# Designing a minibinder against the Abortive infection C-terminus

The target was the Abortive infection C-terminus from Bacillaceae.

Target sequence: MLSAIEKLEKAKADILAEIDLQSTSSFVGNETSQETDNKNFQDTRIIINKLAKERAMNAPSFIKDCRNIEEAVYNIQQEGGSIDEILHKNYVSRCFNQYIDYLEEKQIDVQIVNVECPVPEVLTFEHILESISKCESRIETGDYSGAVTSAKTLVEGVCKEILHKFSDEEISNSIDLPALFTKVRQNLNLDPKDPKLDKALKDVLTGLIKVVNGISEIRNSRGDSHIPKYKIDKHHAVVVVNSAKTVADFLFKTYEYQLDRGTLVIEK

Starting 76-residue minibinder: SEEFDYLVRLYKDDGELPLAGVLTYAYAQQNKEEAYKILDKIEEIAKENGDEEDLERIELFRKLVEEGDLMAIFNN

The two are predicted to dock like this:
Amino acid sequence: MLSAIEKLEKAKADILAEIDLQSTSSFVGNETSQETDNKNFQDTRIIINKLAKERAMNAPSFIKDCRNIEEAVYNIQQEGGSIDEILHKNYVSRCFNQYIDYLEEKQIDVQIVNVECPVPEVLTFEHILESISKCESRIETGDYSGAVTSAKTLVEGVCKEILHKFSDEEISNSIDLPALFTKVRQNLNLDPKDPKLDKALKDVLTGLIKVVNGISEIRNSRGDSHIPKYKIDKHHAVVVVNSAKTVADFLFKTYEYQLDRGTLVIEK
Amino acid sequence: SEEFDYLVRLYKDDGELPLAGVLTYAYAQQNKEEAYKILDKIEEIAKENGDEEDLERIELFRKLVEEGDLMAIFNN
């Protein structure tokens, strides 16, 4: 897997190569495919858009407004107002280098989240993507406590959205996360006490329940102790956020899996 | 690494294998190579304790890390 810096360097090189290709009337072909390069371009868009948003900068239009390398090169030619290939290449390099330099200086590794879930009716992808974006953004900006709080909000949101598929009953705003998760598990036939469940499934569920309990206690586990038990730095925030995404992904996939098999009891 | 130490201690000090297993799986999304090293260390501890049930659980989580998908538990 390429790092964020490696992805940006590759996208820069690919765009520069496409500028060269379009300026040449003859071309000695190689095995390189532009369709392959466009996947890395999409990843680069995500990285740059996130960095620009967090730094209150505008992403270059050839990144923001374009979906592939061919569109990006056309955009550069139109906005550049020049037919001089060298000027276009210098512009591209300056745009990329400001972000590459930032990442190198701060040692920031932008994590691309790829949640492979169907778009379920119970959950809008926009809601879930927004919650994941908040978690990632807070880690990137050094707000590790905020990232952990956002992870709790993510899991709560997923639980509530799934429960809405089984009942129109209003869900109390004061219900705690472990209780929400228990209700979801009951509707998804995921009770670890069920003797019919496979041992492997019970072991995974036991672990997931403990993850959810841990996430729930982050803000509420202050107790009467005079010393807070949580040390919130980057590695702790990353572990908690990744575990929250794991819980969310499991719930989405389990709901879709059982819905497809007709094993859910859903009331309108 | 601090992630390595934290996850190993969940099992070594607290006996929390299902928790450590799921967290190691989640961590593998970021660093799969280190996730394997964590499982290797936890396995070493389970062998020293003679805990056959935990060894079975460790093999489960190793399979899940390898597959990269918790839904693999449904493929019996």
């Amino acid at each position: 897997m390429l790092s964020a810096i490696e992805k940006l360097e590759k996208a820069k090189a690919d765009i520069l190569a496409e500028i060269d290709l379009q300026s040449t009337s003859s071309f000695v072909g190689n095995e390189t495919s532009q369709e392959t390069d466009n996947k890395n371009f999409q990843d680069t868009r995500i990285i740059i858009n996130k960095l620009a948003k967090e730094r209150a900068m505008n992403a270059p239009s050839f990144i923001k407004d374009c979906r592939n390398i061919e569109e990006a090169v056309y955009n550069i030619q139109q906005e550049g107002g020049s037919i001089d290939e060298i000027l276009h290449k210098n512009y591209v390099s300056r745009c990329f280098n400001q972000y590459i330099d930032y990442l190198e200086e701060k040692q920031i590794d932008v994590q691309i989240v790829n949640v492979e879930c169907p778009v379920p009716e119970v959950l809008t992808f926009e809601h879930i993507l927004e919650s994941i974006s908040k978690c990632e953004s807070r880690i990137e900006t050094g707000d590790y406590s905020g990232a952990v709080t956002s992870a709790k909000t993510l899991v709560e949101g997923v639980c509530k959205e799934i429960l809405h598929k089984f009942s129109d009953e209003e869900i109390s705003n004061s219900i705690d996360l472990p209780a929400l998760f228990t209700k979801v598990r009951q509707n998804l036939n995921l009770d670890p006490k069920d003797p019919k469940l496979d041992k492997a499934l019970k072991d995974v569920l036991t672990g997931l329940i403990k993850v959810v309990n841990g996430i729930s206690e982050i803000r509420n586990s202050r107790g009467d102790s005079h010393i807070p038990k949580y040390k919130i730095d980057k590695h702790h925030a990353v572990v908690v956020v990744n575990s929250a995404k794991t819980v969310a992904d499991f719930l989405f996939k389990t709901y879709e899996y059982q819905l497809d098999r007709g094993t859910l009891v859903i009331e309108k | 690494s601090e992630e390595f130490d934290y996850l190993v201690r969940l099992y070594k000090d607290d006996g929390e294998l299902p928790l450590a297993g799921v967290l190691t799986y989640a961590y593998a999304q970021q660093n799969k190579e280190e996730a394997y090293k964590i499982l290797d260390k936890i396995e070493e501890i389970a062998k020293e304790n003679g805990d056959e049930e935990d060894l079975e659980r460790i093999e489960l989580f190793r399979k899940l890390v390898e597959e990269g998908d918790l839904m693999a538990i449904f493929n019996n």

All structures and binding outcomes here are computed predictions, and none was checked by experiment.

## Helix 1 and the target's His235

Candidate 1 introduced Glu2Asp, Glu3Phe, Arg57Asp and Ile73Phe into the starting binder, and predicted binding was far weaker. Asp2 kept a hydrogen bond to the target's His235, and Phe3 added contact with its Val238 and Val239. Asp57 traded a salt bridge with target Asp203 for one with Lys199. Ile73 had nestled against the target's Leu201, Val204 and Phe250, whereas Phe73 only grazed Leu201, so lost hydrophobic packing may have contributed.

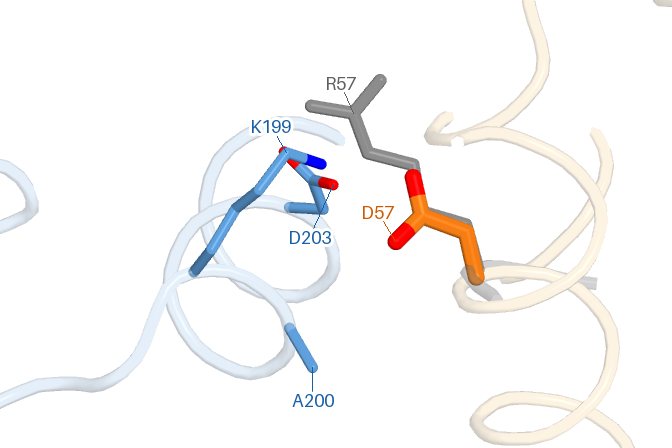
Arg57Asp near Lys199, Ala200 and Asp203, with the old side chain gray, the new one orange and target residues blue. In every panel, a dashed line is a polar contact in that particular model; the description keeps to bonds found in a majority of the models.

Candidate 2, Glu3Arg alone, scored above the start and became the running best. Arg3 still lay against the target's His235 and now hydrogen-bonded to it through the backbone. Binder Glu53 gained contact with target Lys199, while Glu2 and Gln30 lost their hydrogen bonds to the target. A backbone bond does not require arginine, so the benefit may have come from how the helix settled.

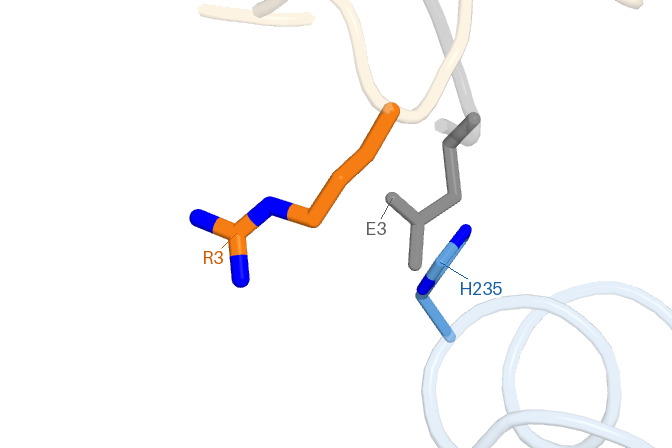
Glu3Arg beside the target's His235, with the old binder laid onto the new pose.

## The central helices and the target's hydrophobic surface

Candidate 3 combined Phe4Leu, Tyr25Asn, Gln30Phe and Asp69Trp, and it scored far below the running best. No reliable binding arrangement emerged. On the target, Phe4 had touched His235 and Val239, Tyr25 had covered Thr246, Gln30 had met Ile112 and Val238, and Asp69 had paired with Lys253. Removing aromatic rings and a salt bridge together left the cause unresolved.

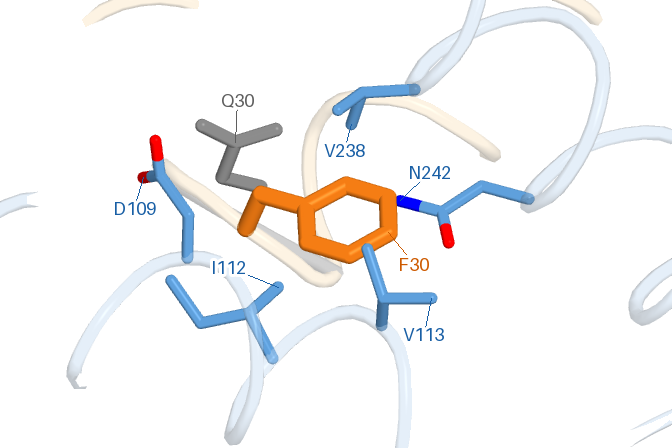
Gln30Phe laid onto the earlier pose, near the target's Ile112, Val238 and Asn242.

In candidate 4, Ile38Val was predicted to be very harmful. Neither side chain at this helix 3 position had lasting contact with the target, yet the binder moved, and its Ile73 lost the target's Phe250. The contacts did not explain so large an effect, though the missing carbon may have altered packing within the binder.

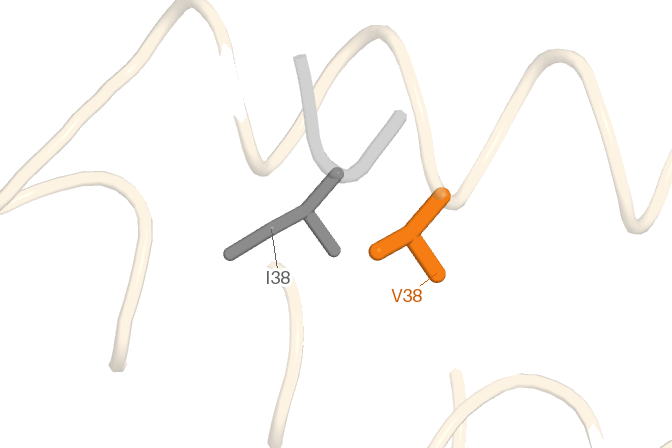
Ile38Val, with no target residue close enough to be drawn.

Candidate 5 carried Leu23Phe, Glu53Ile, Leu70Phe and Met71Leu, and predicted binding became much weaker. The binder sat differently, with Phe23 leaving target Val211 for Val204, Leu208 and Phe250. Positions 70 and 71, which had spanned the target's Val204, Thr246, Phe250, Lys253 and Tyr257, disengaged, and Ile53 could not keep the salt bridge to Lys199. The new ring contacts apparently did not make up for these losses.

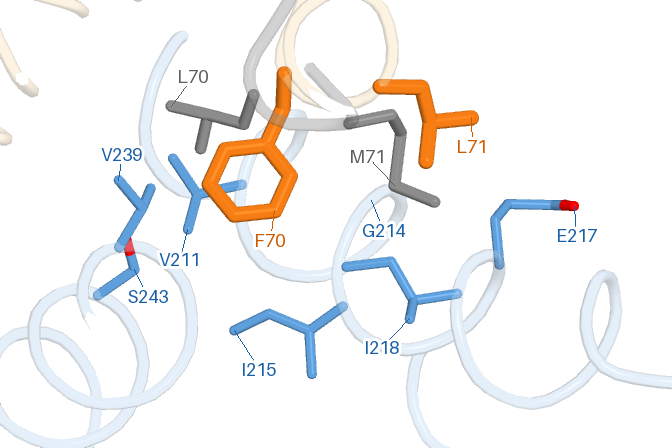
Leu70Phe and Met71Leu near the target's Val211, Ile215, Ile218 and Val239, with the old binder laid onto the new pose.

## Contacts around the edge of the site

With Phe4Ser, Asn31Asp, Glu53Gln and Phe74Leu, candidate 6 scored far below the running best. Its placement on the target was uncertain. The mutations removed the Phe4 ring from target His235 and Val239, the Phe74 ring from Leu201 and Tyr257, and the charge that paired Glu53 with Lys199. Binder Asn31 had made no consistent contact. Smaller side chains may have left both hydrophobic patches poorly covered.

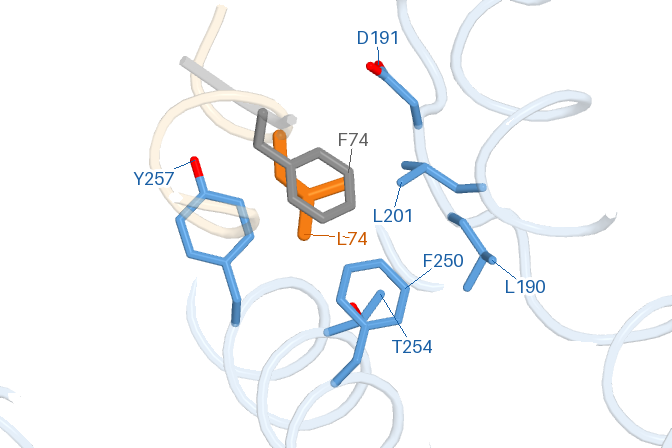
Phe74Leu among the target's Leu190, Leu201, Phe250 and Tyr257.

Candidate 7 made the mutations Glu16Ala, Tyr27His, Gln29Met and Leu70Ile, which together were predicted to be very harmful. No dependable complex was modelled. On the target side, Glu16 had paired with Lys210, Tyr27 had rested on Val239, Gln29 had brushed Asn242, and Leu70 had fitted against Val204, Thr246 and Phe250. Alanine cannot form a salt bridge, and isoleucine branches closer to the backbone than leucine, but neither effect was isolated.

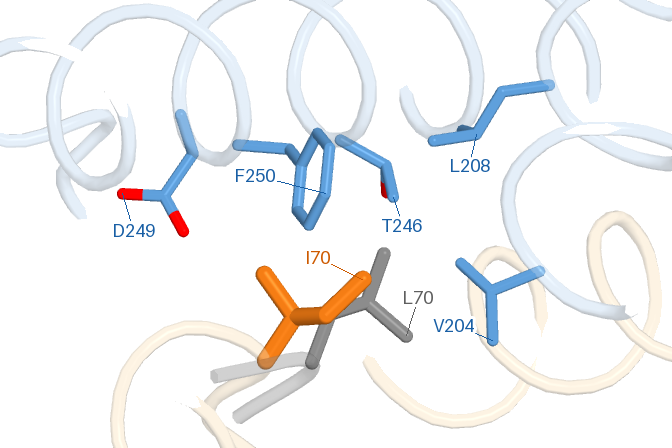
Leu70Ile laid onto the earlier pose, near the target's Val204, Leu208, Thr246 and Phe250.

Predicted binding was far weaker for candidate 8, which combined Tyr6Asn, Val22Leu and Gln30His. The binder found no well-defined position. Tyr6 had touched the target's His236, Gln30 its Ile112 and Val238, and Val22 its Gly207 and Val211. Glycine lets a facing helix approach closely, so a longer leucine may have crowded that spot.

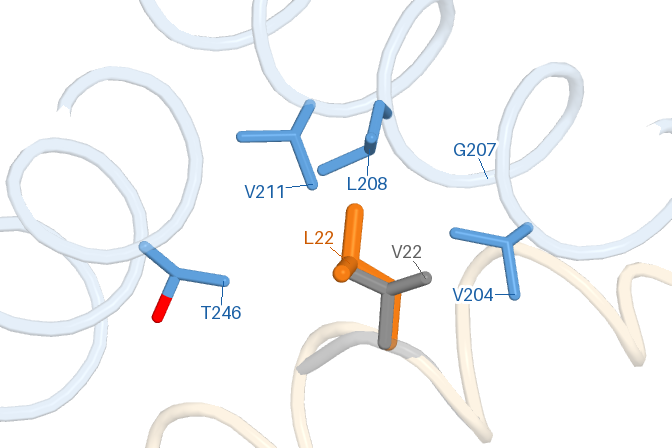
Val22Leu laid onto the earlier pose, facing the target's Val204, Gly207, Leu208 and Val211.

Candidate 9, with Glu16Gln, Arg57Met and Phe74Leu, scored far below the running best. The model could not place it with confidence. Neutral side chains replaced the partners of the target's Lys210 and Asp203, and leucine replaced the ring against its Leu201 and Tyr257. Phe74Leu had also appeared in candidate 6, which cast suspicion on it without proving it responsible.

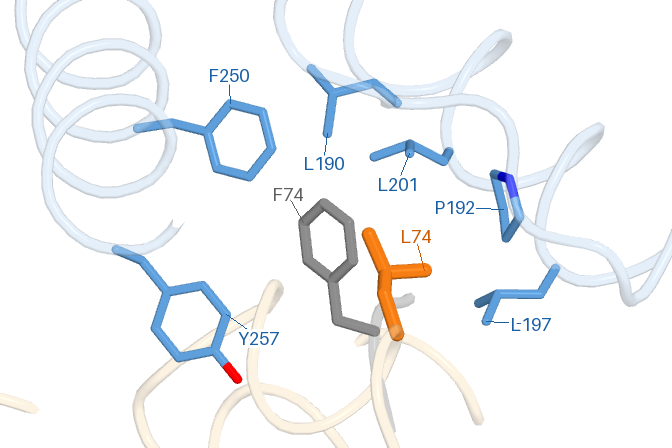
Phe74Leu near the target's Leu190, Leu197, Leu201, Phe250 and Tyr257.

## The target's Val211, Val239 and Asp203

Leu23Met, alone in candidate 10, was predicted to be very harmful. Leu23 had sat against the target's Val211, and with methionine no trustworthy arrangement was found. Both side chains are hydrophobic and similar in size, so the old contact offered little explanation for the result in this sequence.

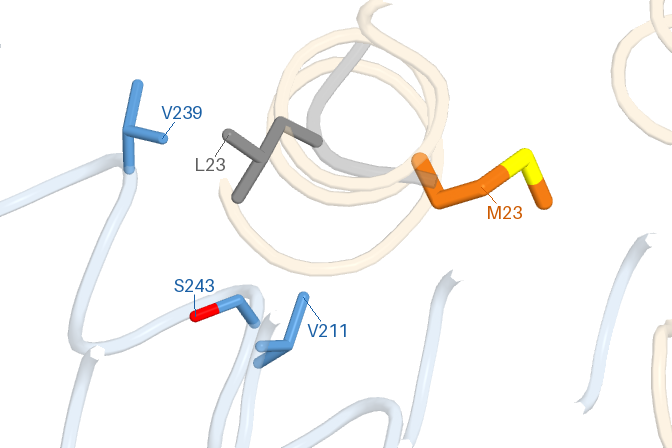
Leu23Met laid onto the earlier pose, near the target's Val211, Val239 and Ser243.

Candidate 11 brought together Arg3Phe, Gln30Ile, Arg57Lys and Met71Ser, and predicted binding was much weaker. Phe3 reached the target's His236 and Val239 but lacked the backbone bond to His235. Ile30 lost target Ile112, while Lys57 preserved the salt bridge to Asp203. Ser71 kept only target Lys253, giving up Phe250 and Tyr257, and uncovering those aromatic residues was a plausible cost.

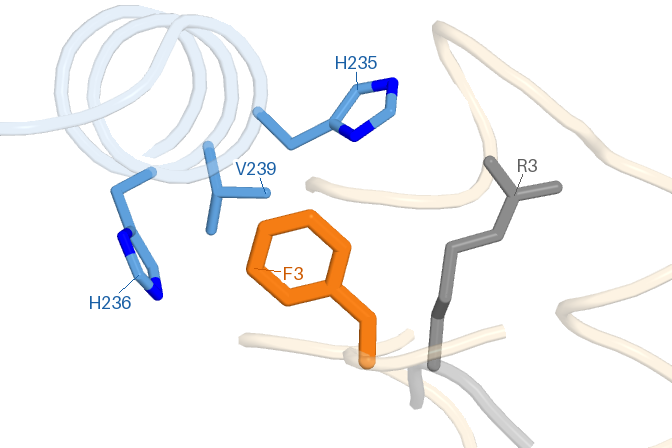
Arg3Phe near the target's His235, His236 and Val239, with the old binder laid onto the new pose.

Candidate 12 isolated Arg57Asp and scored below the running best. Arg57 had bridged to the target's Asp203 despite lying near the positive Lys199. Asp57 reversed this, pairing with Lys199 while facing the negative Asp203. Binder Glu53 also lost its own bridge to Lys199, and Ile73 lost target Phe250. A positive residue seemed to suit position 57 better, perhaps because Lys199 already had a partner.

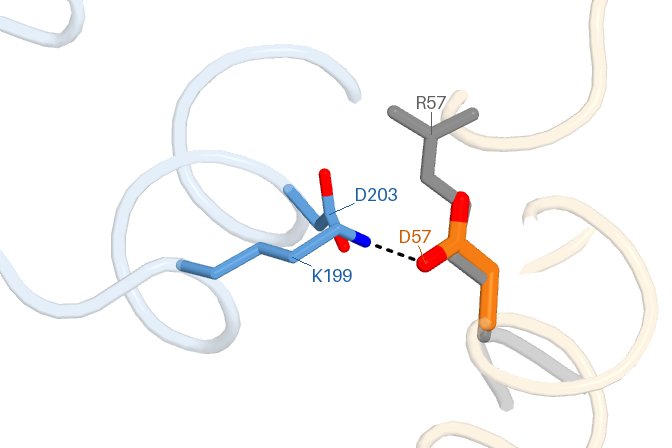
Arg57Asp beside the target's Lys199 and Asp203.

For candidate 13, Phe4Gln alone, predicted binding was far weaker. The ring had lain against the target's His235 and Val239, and without it the binder had no clear docking position. Together with the leucine and serine variants, this suggested that a large aromatic residue mattered here, either for the interface or for the binder's fold.

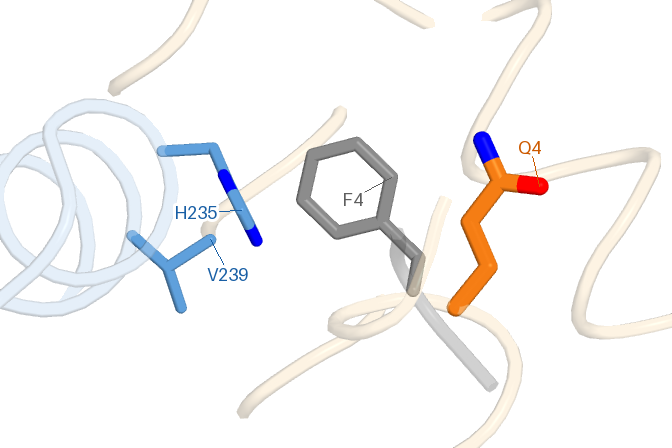
Phe4Gln laid onto the earlier pose, beside the target's His235 and Val239.

## Helix 2 and its neighbors

Candidate 14 combined Glu16Asp, Pro18Leu and Tyr25Phe. It scored above the running best and took its place. Asp16 retained the salt bridge to the target's Lys210, and Phe25 still covered Thr246 without the hydroxyl. Pro18 had touched only target Thr206, whereas Leu18 also reached Asp203. As the binder shifted, its Glu2 regained the hydrogen bond to His235. Leucine's longer reach may have helped, but no mutation could be credited separately.

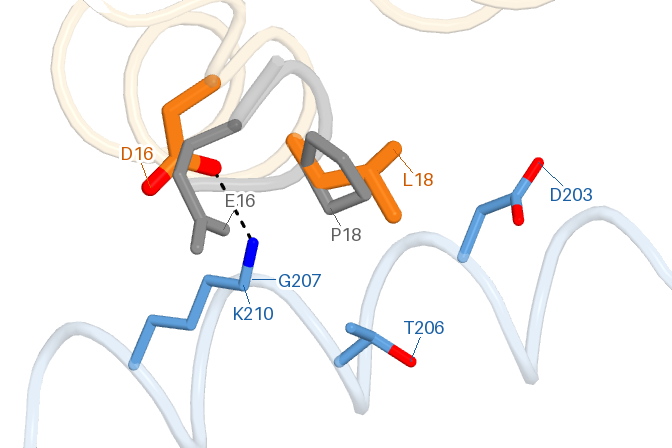
Pro18Leu and Glu16Asp near the target's Asp203, Thr206, Gly207 and Lys210.

In candidate 15, Phe25Leu, Ala26Ser and Leu60Ile were jointly predicted to be very harmful. Leu25 no longer held the target's Thr246. Ser26 stayed against Asn242 and added Ser243, while Ile60 kept Ala200. The binder moved, and its Glu2 lost target His235. Tyrosine and phenylalanine had both reached Thr246, so a ring at position 25 may have been important.

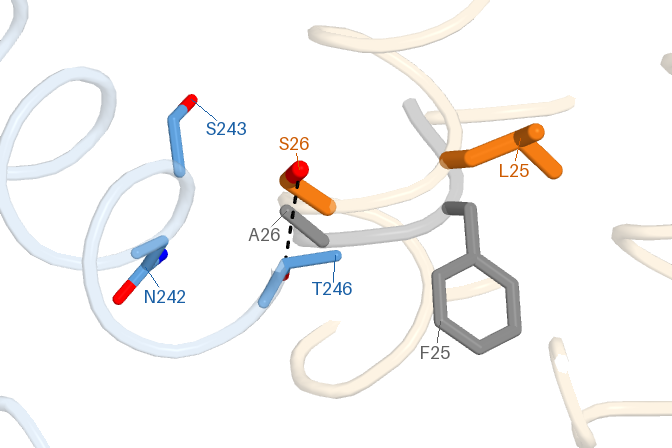
Ala26Ser and Phe25Leu near the target's Asn242, Ser243 and Thr246.

Candidate 16 introduced Arg3Val, Leu23Met, Lys41Arg and Ile73Leu, and its predicted binding was stronger, making it the running best. On the target, Val3 touched His235 and Val239 where Arg3 had lately touched Val238 and Val239. Met23 added Ile227 to Val211 and Val239, and Leu73 kept Leu201 and Val204 while exchanging Phe250 for Ala200. Position 41 stayed off the interface. Leu23Met had been very harmful in candidate 10, so its predicted effect apparently depended on the surrounding sequence and placement.

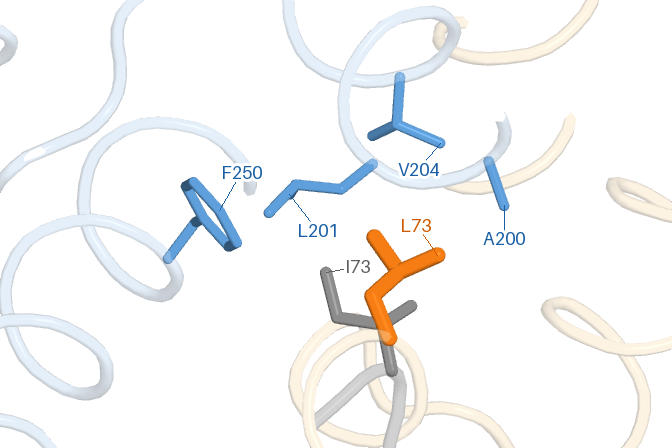
Ile73Leu among the target's Ala200, Leu201, Val204 and Phe250.

## The whole interface

Candidate 16 was the best design overall and scored far above the start, with a confidently modelled interface. It carried Glu3Val, Glu16Asp, Pro18Leu, Leu23Met, Tyr25Phe, Lys41Arg and Ile73Leu.

Final sequence: SEVFDYLVRLYKDDGDLLLAGVMTFAYAQQNKEEAYKILDRIEEIAKENGDEEDLERIELFRKLVEEGDLMALFNN

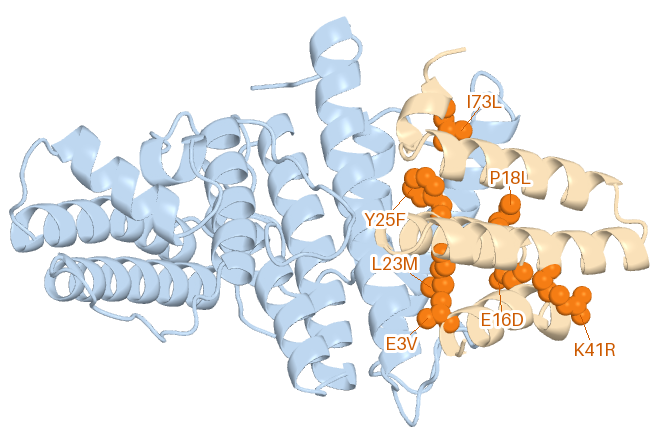
The final complex, with the target pale blue, the binder pale orange and side chains that differ from the start as orange spheres.

The predictions favored broad hydrophobic coverage of this target. On binder helix 2, that meant Leu18 by target Thr206, a compact Val22 over Gly207, Leu19 and Met23 against Val211, and an aromatic residue at 25 over Thr246. On helix 5, Leu70, Met71, Leu73 and Phe74 covered the patch formed by the target's Leu201, Val204, Phe250 and Tyr257. On helix 1, Val3, Tyr6 and Leu7 gathered around target Val239, while Glu2 hydrogen-bonded to His235.

Around these patches, the favored designs kept complementary charges: acidic binder residues at 16, 53 and 69 for the target's Lys210, Lys199 and Lys253, and arginine at 57 for its Asp203.

The clearest mutations to avoid were those tested alone: reversing the charge at 57, shortening Ile38, and replacing Phe4 with glutamine, even though neither Ile38 nor Phe4 was a steady contact in the final model. Combined mutations argued more tentatively against shrinking positions 25, 71 and 74 or enlarging 22, 70 and 73. Methionine at 23 was favored only alongside other mutations, so its predicted benefit should not be assumed in another sequence.